Designing a nanobody against a Rickettsia HEAT repeats family protein

The starting design is a 117-residue nanobody (VHH) with no well-defined position on its target, a HEAT repeats family protein from Rickettsia. All structures and outcomes here come from computational modelling of the interface, not from measurement.

Target sequence, possibly one domain of the protein: MLVNEEEFKKQPDVINLPEWEKSFYYIINVAHYENYDDAMNCIIKNLNNPEELIQAAALQALGILAYRFSNIKKN

Starting nanobody: QVQLQESGGGLVQPGGSLRLSCAASGSDISGYVVGWYRQAPGKQREPVAISLPGGITAYAEPVKGRFTISRDNAQNKVYLQMNSLKPEDTAVYYCWLLNVLKFEGSWGQGTQVTVSS

Here is the predicted structure of the unmutated complex.
């Protein structure tokens, strides 16, 4: 189940981080833990973000997702 | 575990340049997201630049065109070339490395950059 962005940002180890950093970690977290469709939708949205550093987070997340789903036998 | 050590900070006049270095040990950085953050007194830390494993770089708007991140995977080092420095660039600069497998960031101890006349 996709963690809501607002709920993710309220977690104890995230809540006190700067807003940019919260967003960066959210995008990376989605790529690591969510199903392909939910993760890809999040990534595509953030590739269009005007902030270059958020676009980079989305690009890194895309790489993570490609790694996770490039092999039929996932371990 | 990855250990990070920054160097190259100092006192510089406005318009000057500095090159920061970050030496990593304990792991090969070639597969990591690496970057630089900065924190001025009384403010939240803010991102400056990142470098993705594939060579893509990205910059925060206040530094775009003035700062260049690079890495040397063979020497296990990350650099930040800072040109056209302004007083508002005064901060402690931290090298940062993201372990994408563990979803964890590692930070150095920081190096002070002071831009003042």
């Amino acid at each position: 189940m996709l963690v809501n962005e607002e709920e993710f940002k309220k977690q104890p180890d995230v809540i006190n981080l700067p807003e940019w950093e919260k967003s960066f970690y959210y995008i990376i977290n989605v790529a690591h833990y969510e199903n392909y469709d939910d993760a890809m939708n999040c990534i595509i949205k953030n590739l269009n973000n005007p902030e270059e550093l958020i676009q980079a987070a989305a690009l890194q997340a895309l790489g993570i997702l490609a790694y996770r789903f490039s092999n039929i036998k996932k371990n | 575990q990855v250990q990070l050590q920054e160097s190259g900070g100092g006192l510089v006049q406005p318009g000057g340049s500095l090159r920061l270095s970050c030496a990593a040990s304990g792991s090969d950085i070639s597969g990591y997201v690496v970057g630089w953050y900065r924190q001025a007194p009384g403010k939240q830390r803010e991102p400056v630049a990142i470098s993705l494993p594939g060579g893509i770089t990205a910059y925060a708007e206040p530094v775009k065109g003035r700062f260049t991140i690079s890495r040397d995977n063979a020497q296990n080092k990350v650099y930040l070339q800072m040109n056209s420095l302004k007083p508002e660039d005064t901060a402690v600069y931290y090298c940062w490395l993201l372990n994408v497998l563990k979803f964890e960031g590692s930070w150095g101890q920081g190096t002070q950059v002071t831009v003042s006349s």

Residues are numbered sequentially along each chain, without an antibody numbering scheme. Every replacement is in the binder, and each variant is compared with the parent sequence, meaning the best design so far.

1. Problem: Evaluate how L101->I + K102->R, both in CDR3, affects this binder compared with the parent sequence. Solution: It probably matches the parent in predicted binding. Neither position had a definable contact before. Now I101 grazes the target's H32, while R102 finds no lasting partner. These conservative replacements seem to add little grip, and the parent stays.

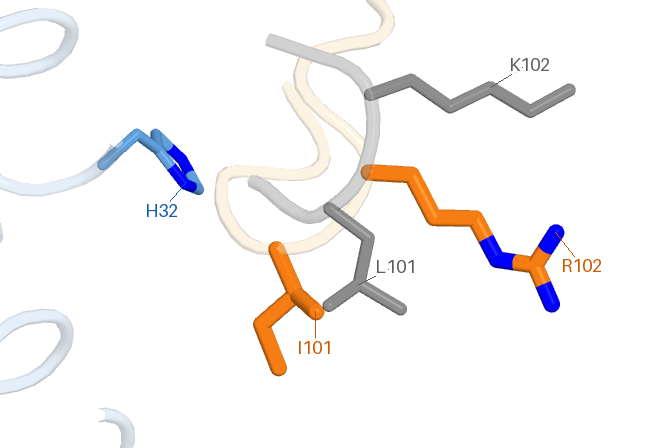
L101->I + K102->R near the target's H32, with old side chains gray, new ones orange and target residues blue. Dashes in these pictures mark polar contacts in a single prediction; a bond that most other predictions lack is treated as absent in the text.

2. Problem: Would the L52->V + W96->L variant, changed in CDR2 and CDR3, bind less well than the parent sequence? Solution: Yes, it is predicted to bind less well. Both side chains shrink, which could remove useful hydrophobic surface, but neither design docks reliably enough for contacts to explain the result. The pair is dropped.

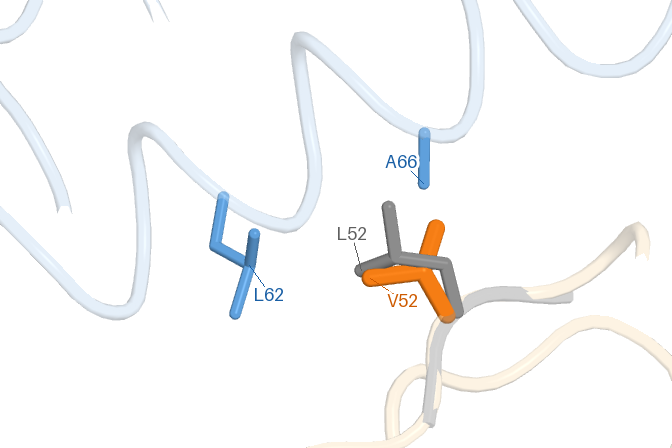
L52->V in the superimposed designs, with the target's L62 and A66.

3. Problem: Would the binder bind better or worse after V33->P + Y59->L, in CDR1 and CDR2? Solution: Neither, its predicted binding is similar. Proline restricts the backbone and leucine replaces an aromatic ring, yet the placement remains uncertain, leaving no contacts to compare. The parent is unchanged.

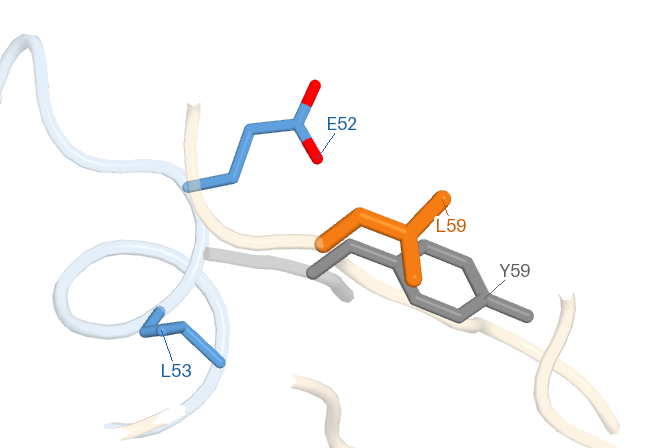
Y59->L with the target's E52 and L53.

4. Problem: Evaluate the effect of Y59->F alone, in CDR2. Solution: The variant is expected to match the parent. It keeps the ring and loses only the hydroxyl group. With the binder still unsettled, this says little about what the position needs in a complex, and Y59 stays.

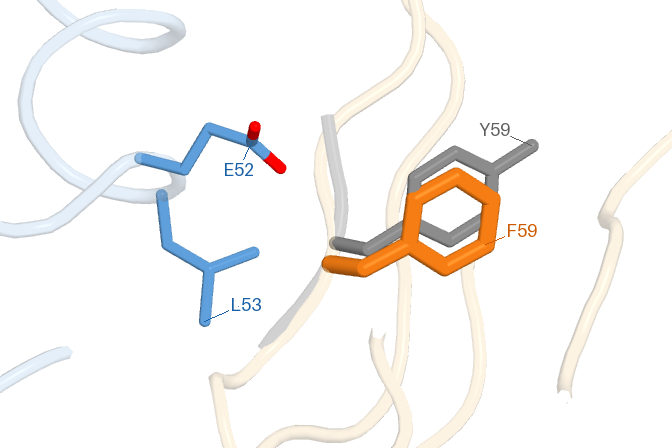
Y59->F with the target's E52 and L53.

5. Problem: Would the L52->S variant, changed in CDR2, bind less well than the parent sequence? Solution: Yes, the model expects weaker binding. There are no dependable contacts before or after. Serine is small and polar, and the earlier variant with valine here also fell behind, so leucine's hydrophobic bulk may matter. L52 stays.

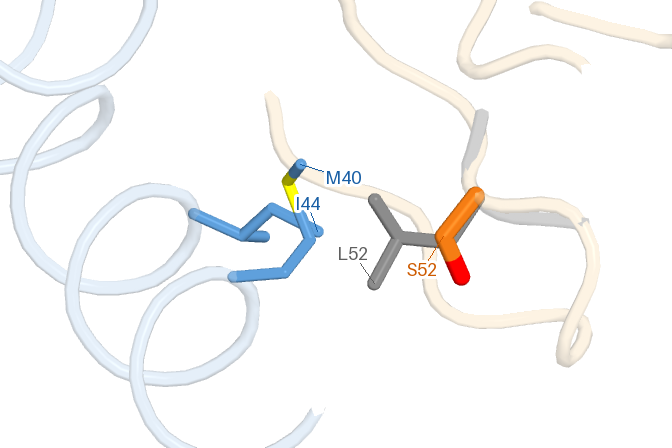
L52->S in the superimposed designs, with the target's M40 and I44.

6. Problem: Would the binder bind better or worse after W96->F + L98->R, both in CDR3? Solution: Better, according to the prediction. The previously unplaced binder now has a defined position. F96 rests against the target's W20, and R98 lies along the target's E21 and forms a salt bridge with it. Aromatic packing and paired charges plausibly anchor the loop, although this variant cannot separate their contributions. It becomes the parent sequence.

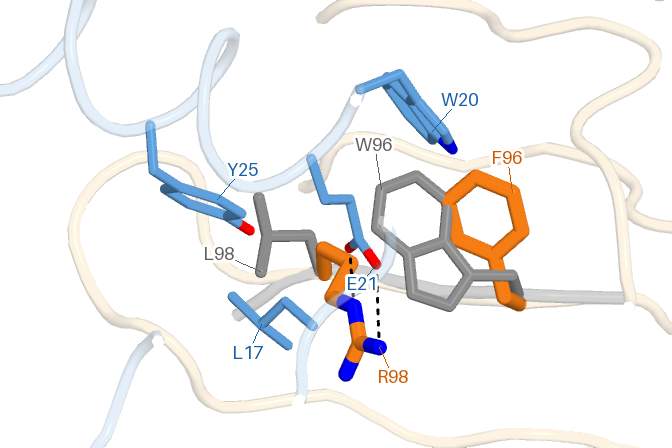
W96->F + L98->R in the superimposed designs, with the target's L17, W20, E21 and Y25.

7. Problem: Evaluate how R98->G + F103->V, both in CDR3, affects the binder. Solution: It is predicted to underperform the parent by a wide margin. In the parent, R98 pairs with the target's E21, and F103 lies against the target's F8, D13, V14 and Y25. The variant has no reliable placement. Glycine cannot form the salt bridge and valine covers less surface, so either or both may be responsible. Neither is kept.

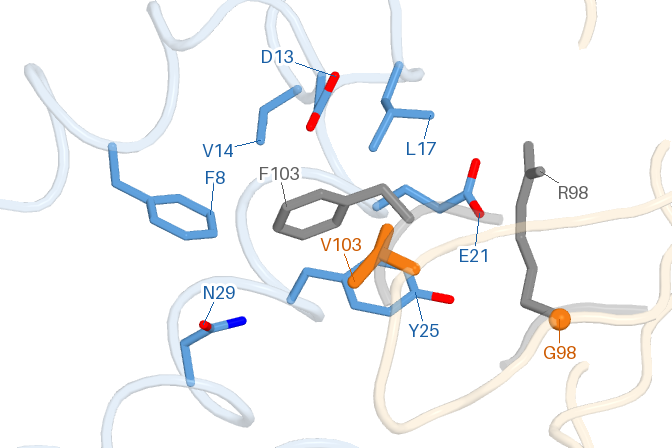
R98->G + F103->V in the superimposed designs, with target residues including F8, D13, V14, E21 and Y25.

8. Problem: Would the I50->L + Y59->W variant, changed in CDR2, bind less well than the parent sequence? Solution: Yes, less well in the model. The parent's I50 nestles against the target's W20 and L53, and Y59 makes a backbone hydrogen bond to the target's E52. The variant's position becomes uncertain. Different branching at 50 or a larger ring at 59 may spoil the fit, and the parent stays.

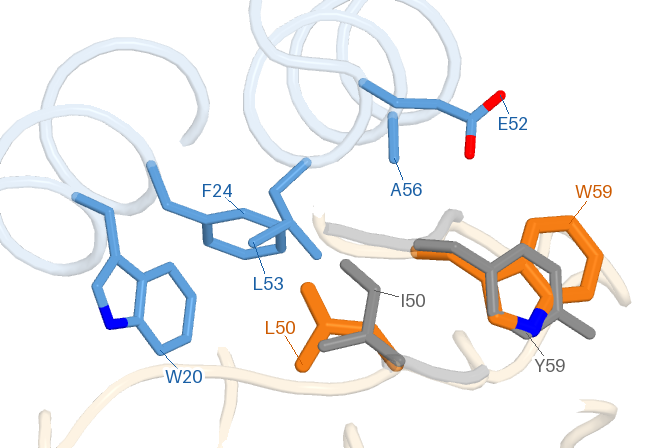
I50->L + Y59->W with the target's W20, F24, E52, L53 and A56.

9. Problem: Would the binder bind better or worse after R98->D, in CDR3? Solution: Worse, the prediction suggests. Arginine's packing and salt bridge with the target's E21 give way to an ill-defined complex. Aspartate is shorter and shares the glutamate's negative charge. This single replacement supports the inference that position 98 needs a long, positive side chain, and R98 stays.

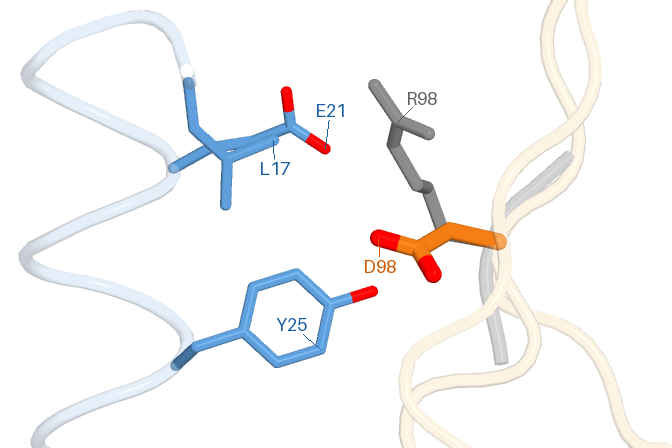
R98->D in the superimposed designs, with the target's L17, E21 and Y25.

10. Problem: Evaluate how V100->L + K102->R, both in CDR3, affects the binder. Solution: It probably outperforms the parent in predicted binding. V100 only brushed the target's Y25, I28 and Q60, whereas L100 sits against F24 and Q60. R102, like the lysine, just grazes the target's Y25. The binder's L101 gains packing and a backbone hydrogen bond with the target's N29, while its Y37 loses packing with the target's P18. Leucine's longer reach is a plausible explanation, but it is not tested alone. Both replacements enter the parent sequence.

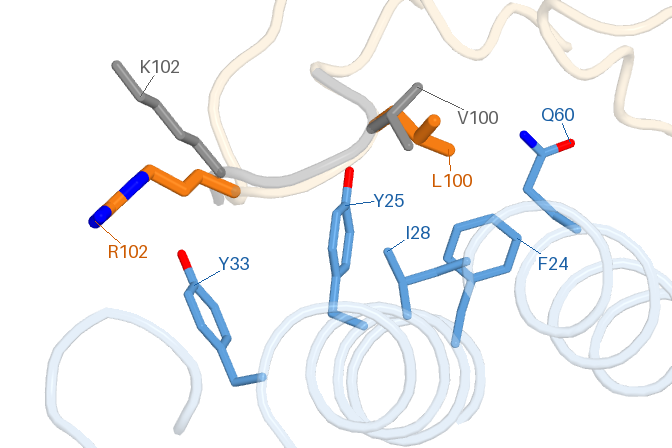
V100->L + K102->R with the target's F24, Y25, I28, Y33 and Q60.

11. Problem: Would the A58->K + Y59->K variant, changed in CDR2, bind less well than the parent sequence? Solution: Yes, its predicted binding is far weaker. In the parent, A58 sits against the target's E52 and L53, and Y59 has its backbone hydrogen bond to E52. The variant no longer docks convincingly. Lysines might seem suited to a nearby glutamate, but there may be no room for a long side chain at 58. The pair is dropped.

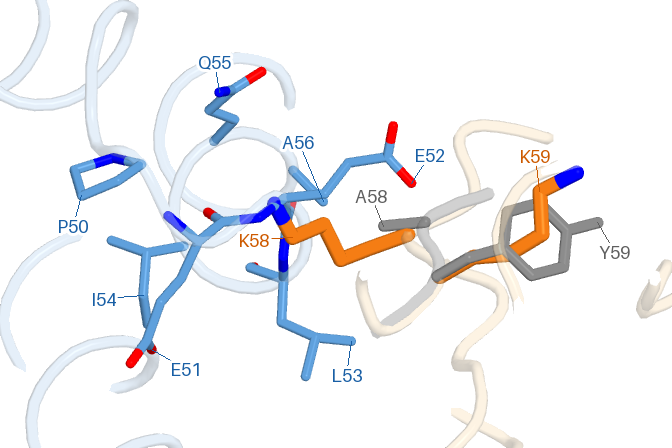
A58->K + Y59->K in the superimposed designs, with the target's stretch from P50 to A56.

12. Problem: Would the binder bind better or worse after R102->Y, in CDR3? Solution: Worse, as modelled. Arginine skims the target's Y25, and tyrosine only skims the target's Y25 and Y33. Meanwhile the binder's L100 loses its packing against the target's F24. The ring may shift the loop without earning a firm contact of its own, so R102 stays.

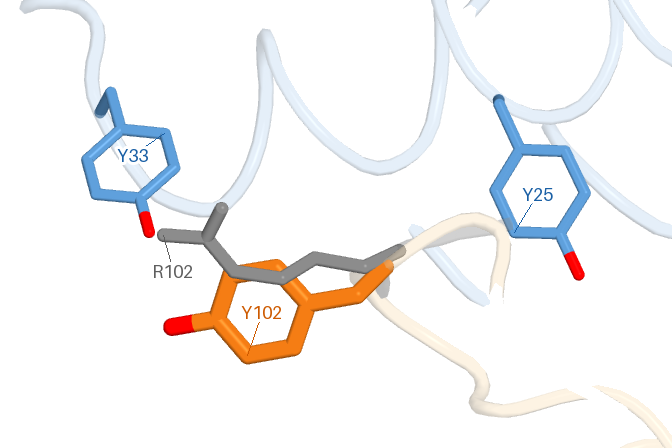
R102->Y with the target's Y25 and Y33.

13. Problem: Evaluate how V33->Y + N99->M, in CDR1 and CDR3, affects the binder. Solution: It is expected to underperform the parent. The new tyrosine keeps valine's contact with the target's F24 and adds Q60, while M99 preserves asparagine's backbone hydrogen bond to the target's Y25. The binder's R98 also gains packing against Y25. However, L100 comes away from the target's F24, and L101 loses its hydrogen bond to the target's N29. The added bulk may displace CDR3, and neither replacement is kept.

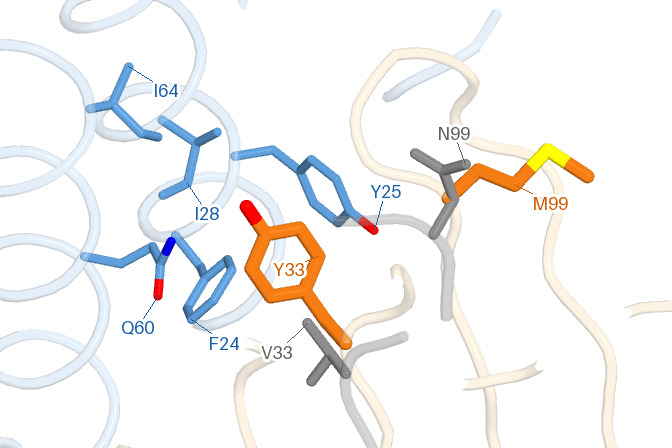
V33->Y + N99->M with the target's F24, Y25, I28, Q60 and I64.

14. Problem: Would the A58->T + F103->Y variant, changed in CDR2 and CDR3, bind less well than the parent sequence? Solution: Yes, much less well in the prediction. The parent's A58 meets the target's E52 and L53, and its F103 meets the target's L17 and Y25. The variant lacks a dependable placement. Each replacement adds bulk and a hydroxyl group at a packed position, so either could be the cause. The parent stays.

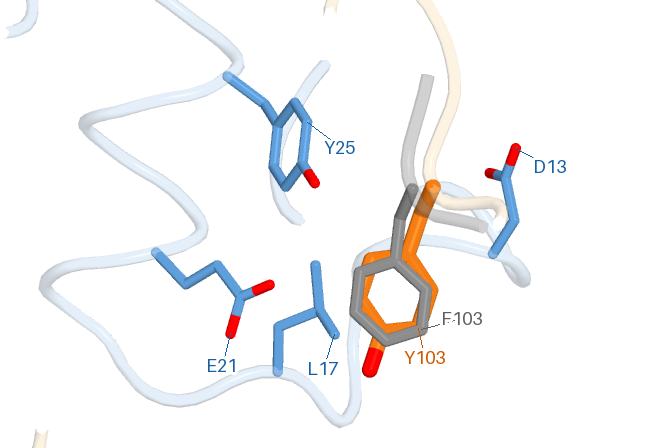
F103->Y with the target's D13, L17, E21 and Y25.

15. Problem: Would the binder bind better or worse after I56->M, in CDR2? Solution: Far worse, the model predicts. Isoleucine fits against the target's A56, L59 and Q60, and methionine loses Q60. The binder's R98 gains packing with the target's E21 and Y25, but L101 loses both its packing and its hydrogen bond with N29, and F103 leaves L17. These distant changes suggest that the branched isoleucine helps orient the whole binder. I56 stays.

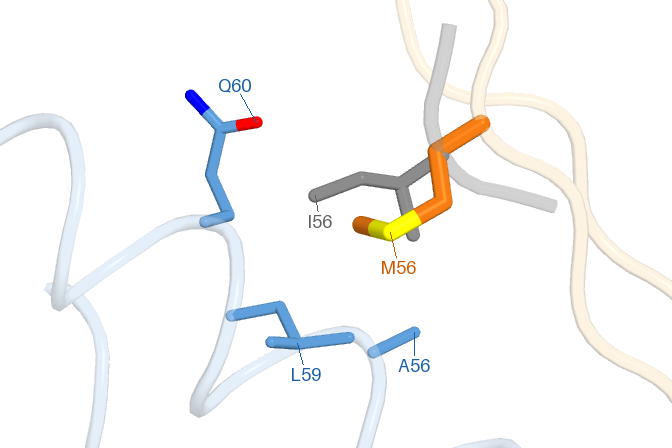
I56->M with the target's A56, L59 and Q60.

16. Problem: Evaluate how F103->P, in CDR3, affects the binder. Solution: It probably outperforms the parent in modelled binding. Proline keeps phenylalanine's contacts with the target's L17 and Y25 and adds D13. Its compact ring may fit closely while stiffening the loop, a restraint that the valine and tyrosine tried here do not offer. P103 joins the parent sequence.

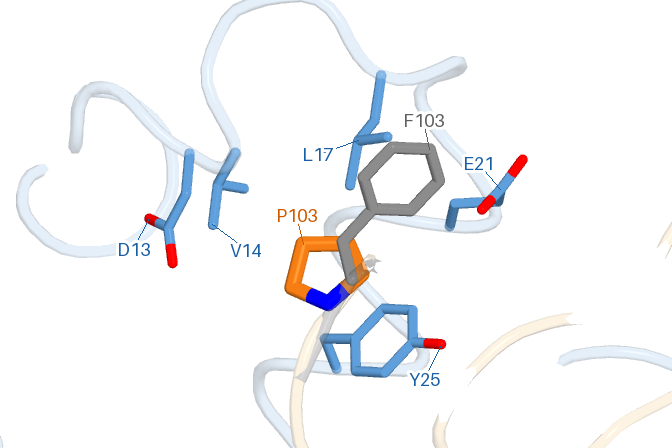
F103->P with the target's D13, V14, L17, E21 and Y25.

17. Problem: Would the A58->G variant, changed in CDR2, bind less well than the parent sequence? Solution: No, it is predicted to bind better. Alanine pressed against the target's E52 and L53, whereas glycine only brushes E52, L53 and A56. Elsewhere, the binder's I50 gains packing with the target's F24, and R102 gains a hydrogen bond to the target's Q11 and a salt bridge with D13. Removing the methyl group may let the binder settle closer, consistent with the poor showing of variants carrying lysine or threonine here. G58 is kept.

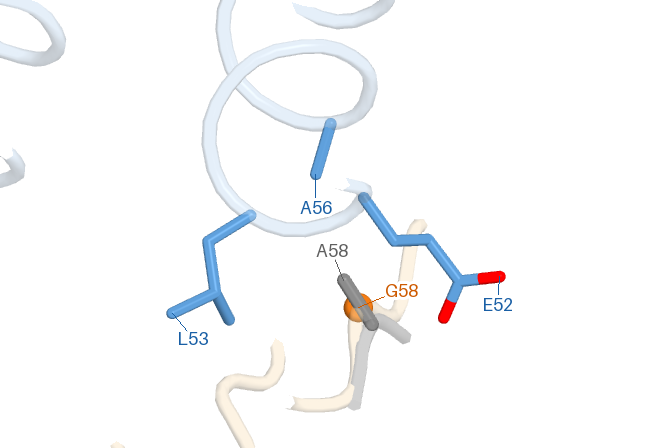
A58->G with the target's E52, L53 and A56.

The best design overall carries A58->G + W96->F + L98->R + V100->L + K102->R + F103->P. It has a confidently modelled interface and is predicted to bind far better than the start.

Final nanobody: QVQLQESGGGLVQPGGSLRLSCAASGSDISGYVVGWYRQAPGKQREPVAISLPGGITGYAEPVKGRFTISRDNAQNKVYLQMNSLKPEDTAVYYCFLRNLLRPEGSWGQGTQVTVSS

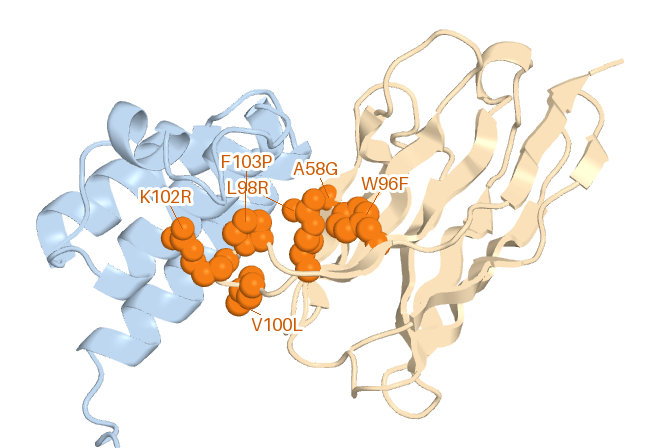
The whole final complex, with the target pale blue, the binder pale orange and side chains that differ from the start as orange spheres.

For this target, the predictions favor hydrophobic cover over its helical face. The binder's V33, I50, L52 and L100 gather around the target's F24. Its I50 and the framework residues Y37 and P47 cover the target's W20, and the branched I56 fits against the target's A56, L59 and Q60.

They also favor positive charges opposite the target's acidic residues: R98 with E21, R102 with D13, and the framework's K64 with E52. The binder's Y37 hydrogen-bonds to the target's W20 and E21, and backbone hydrogen bonds link the binder's Y59, N99 and L101 to the target's E52, Y25 and N29, respectively. Glycine suits position 58, and proline suits 103, beside the target's D13, L17 and Y25.

The predictions argue against aspartate at 98, methionine at 56, tyrosine at 102, serine at 52 and, less directly, added bulk at 58. Above all, they favor preserving the fit of the whole interface, since a local gain can cost CDR3 its hold on the target's F24 and N29.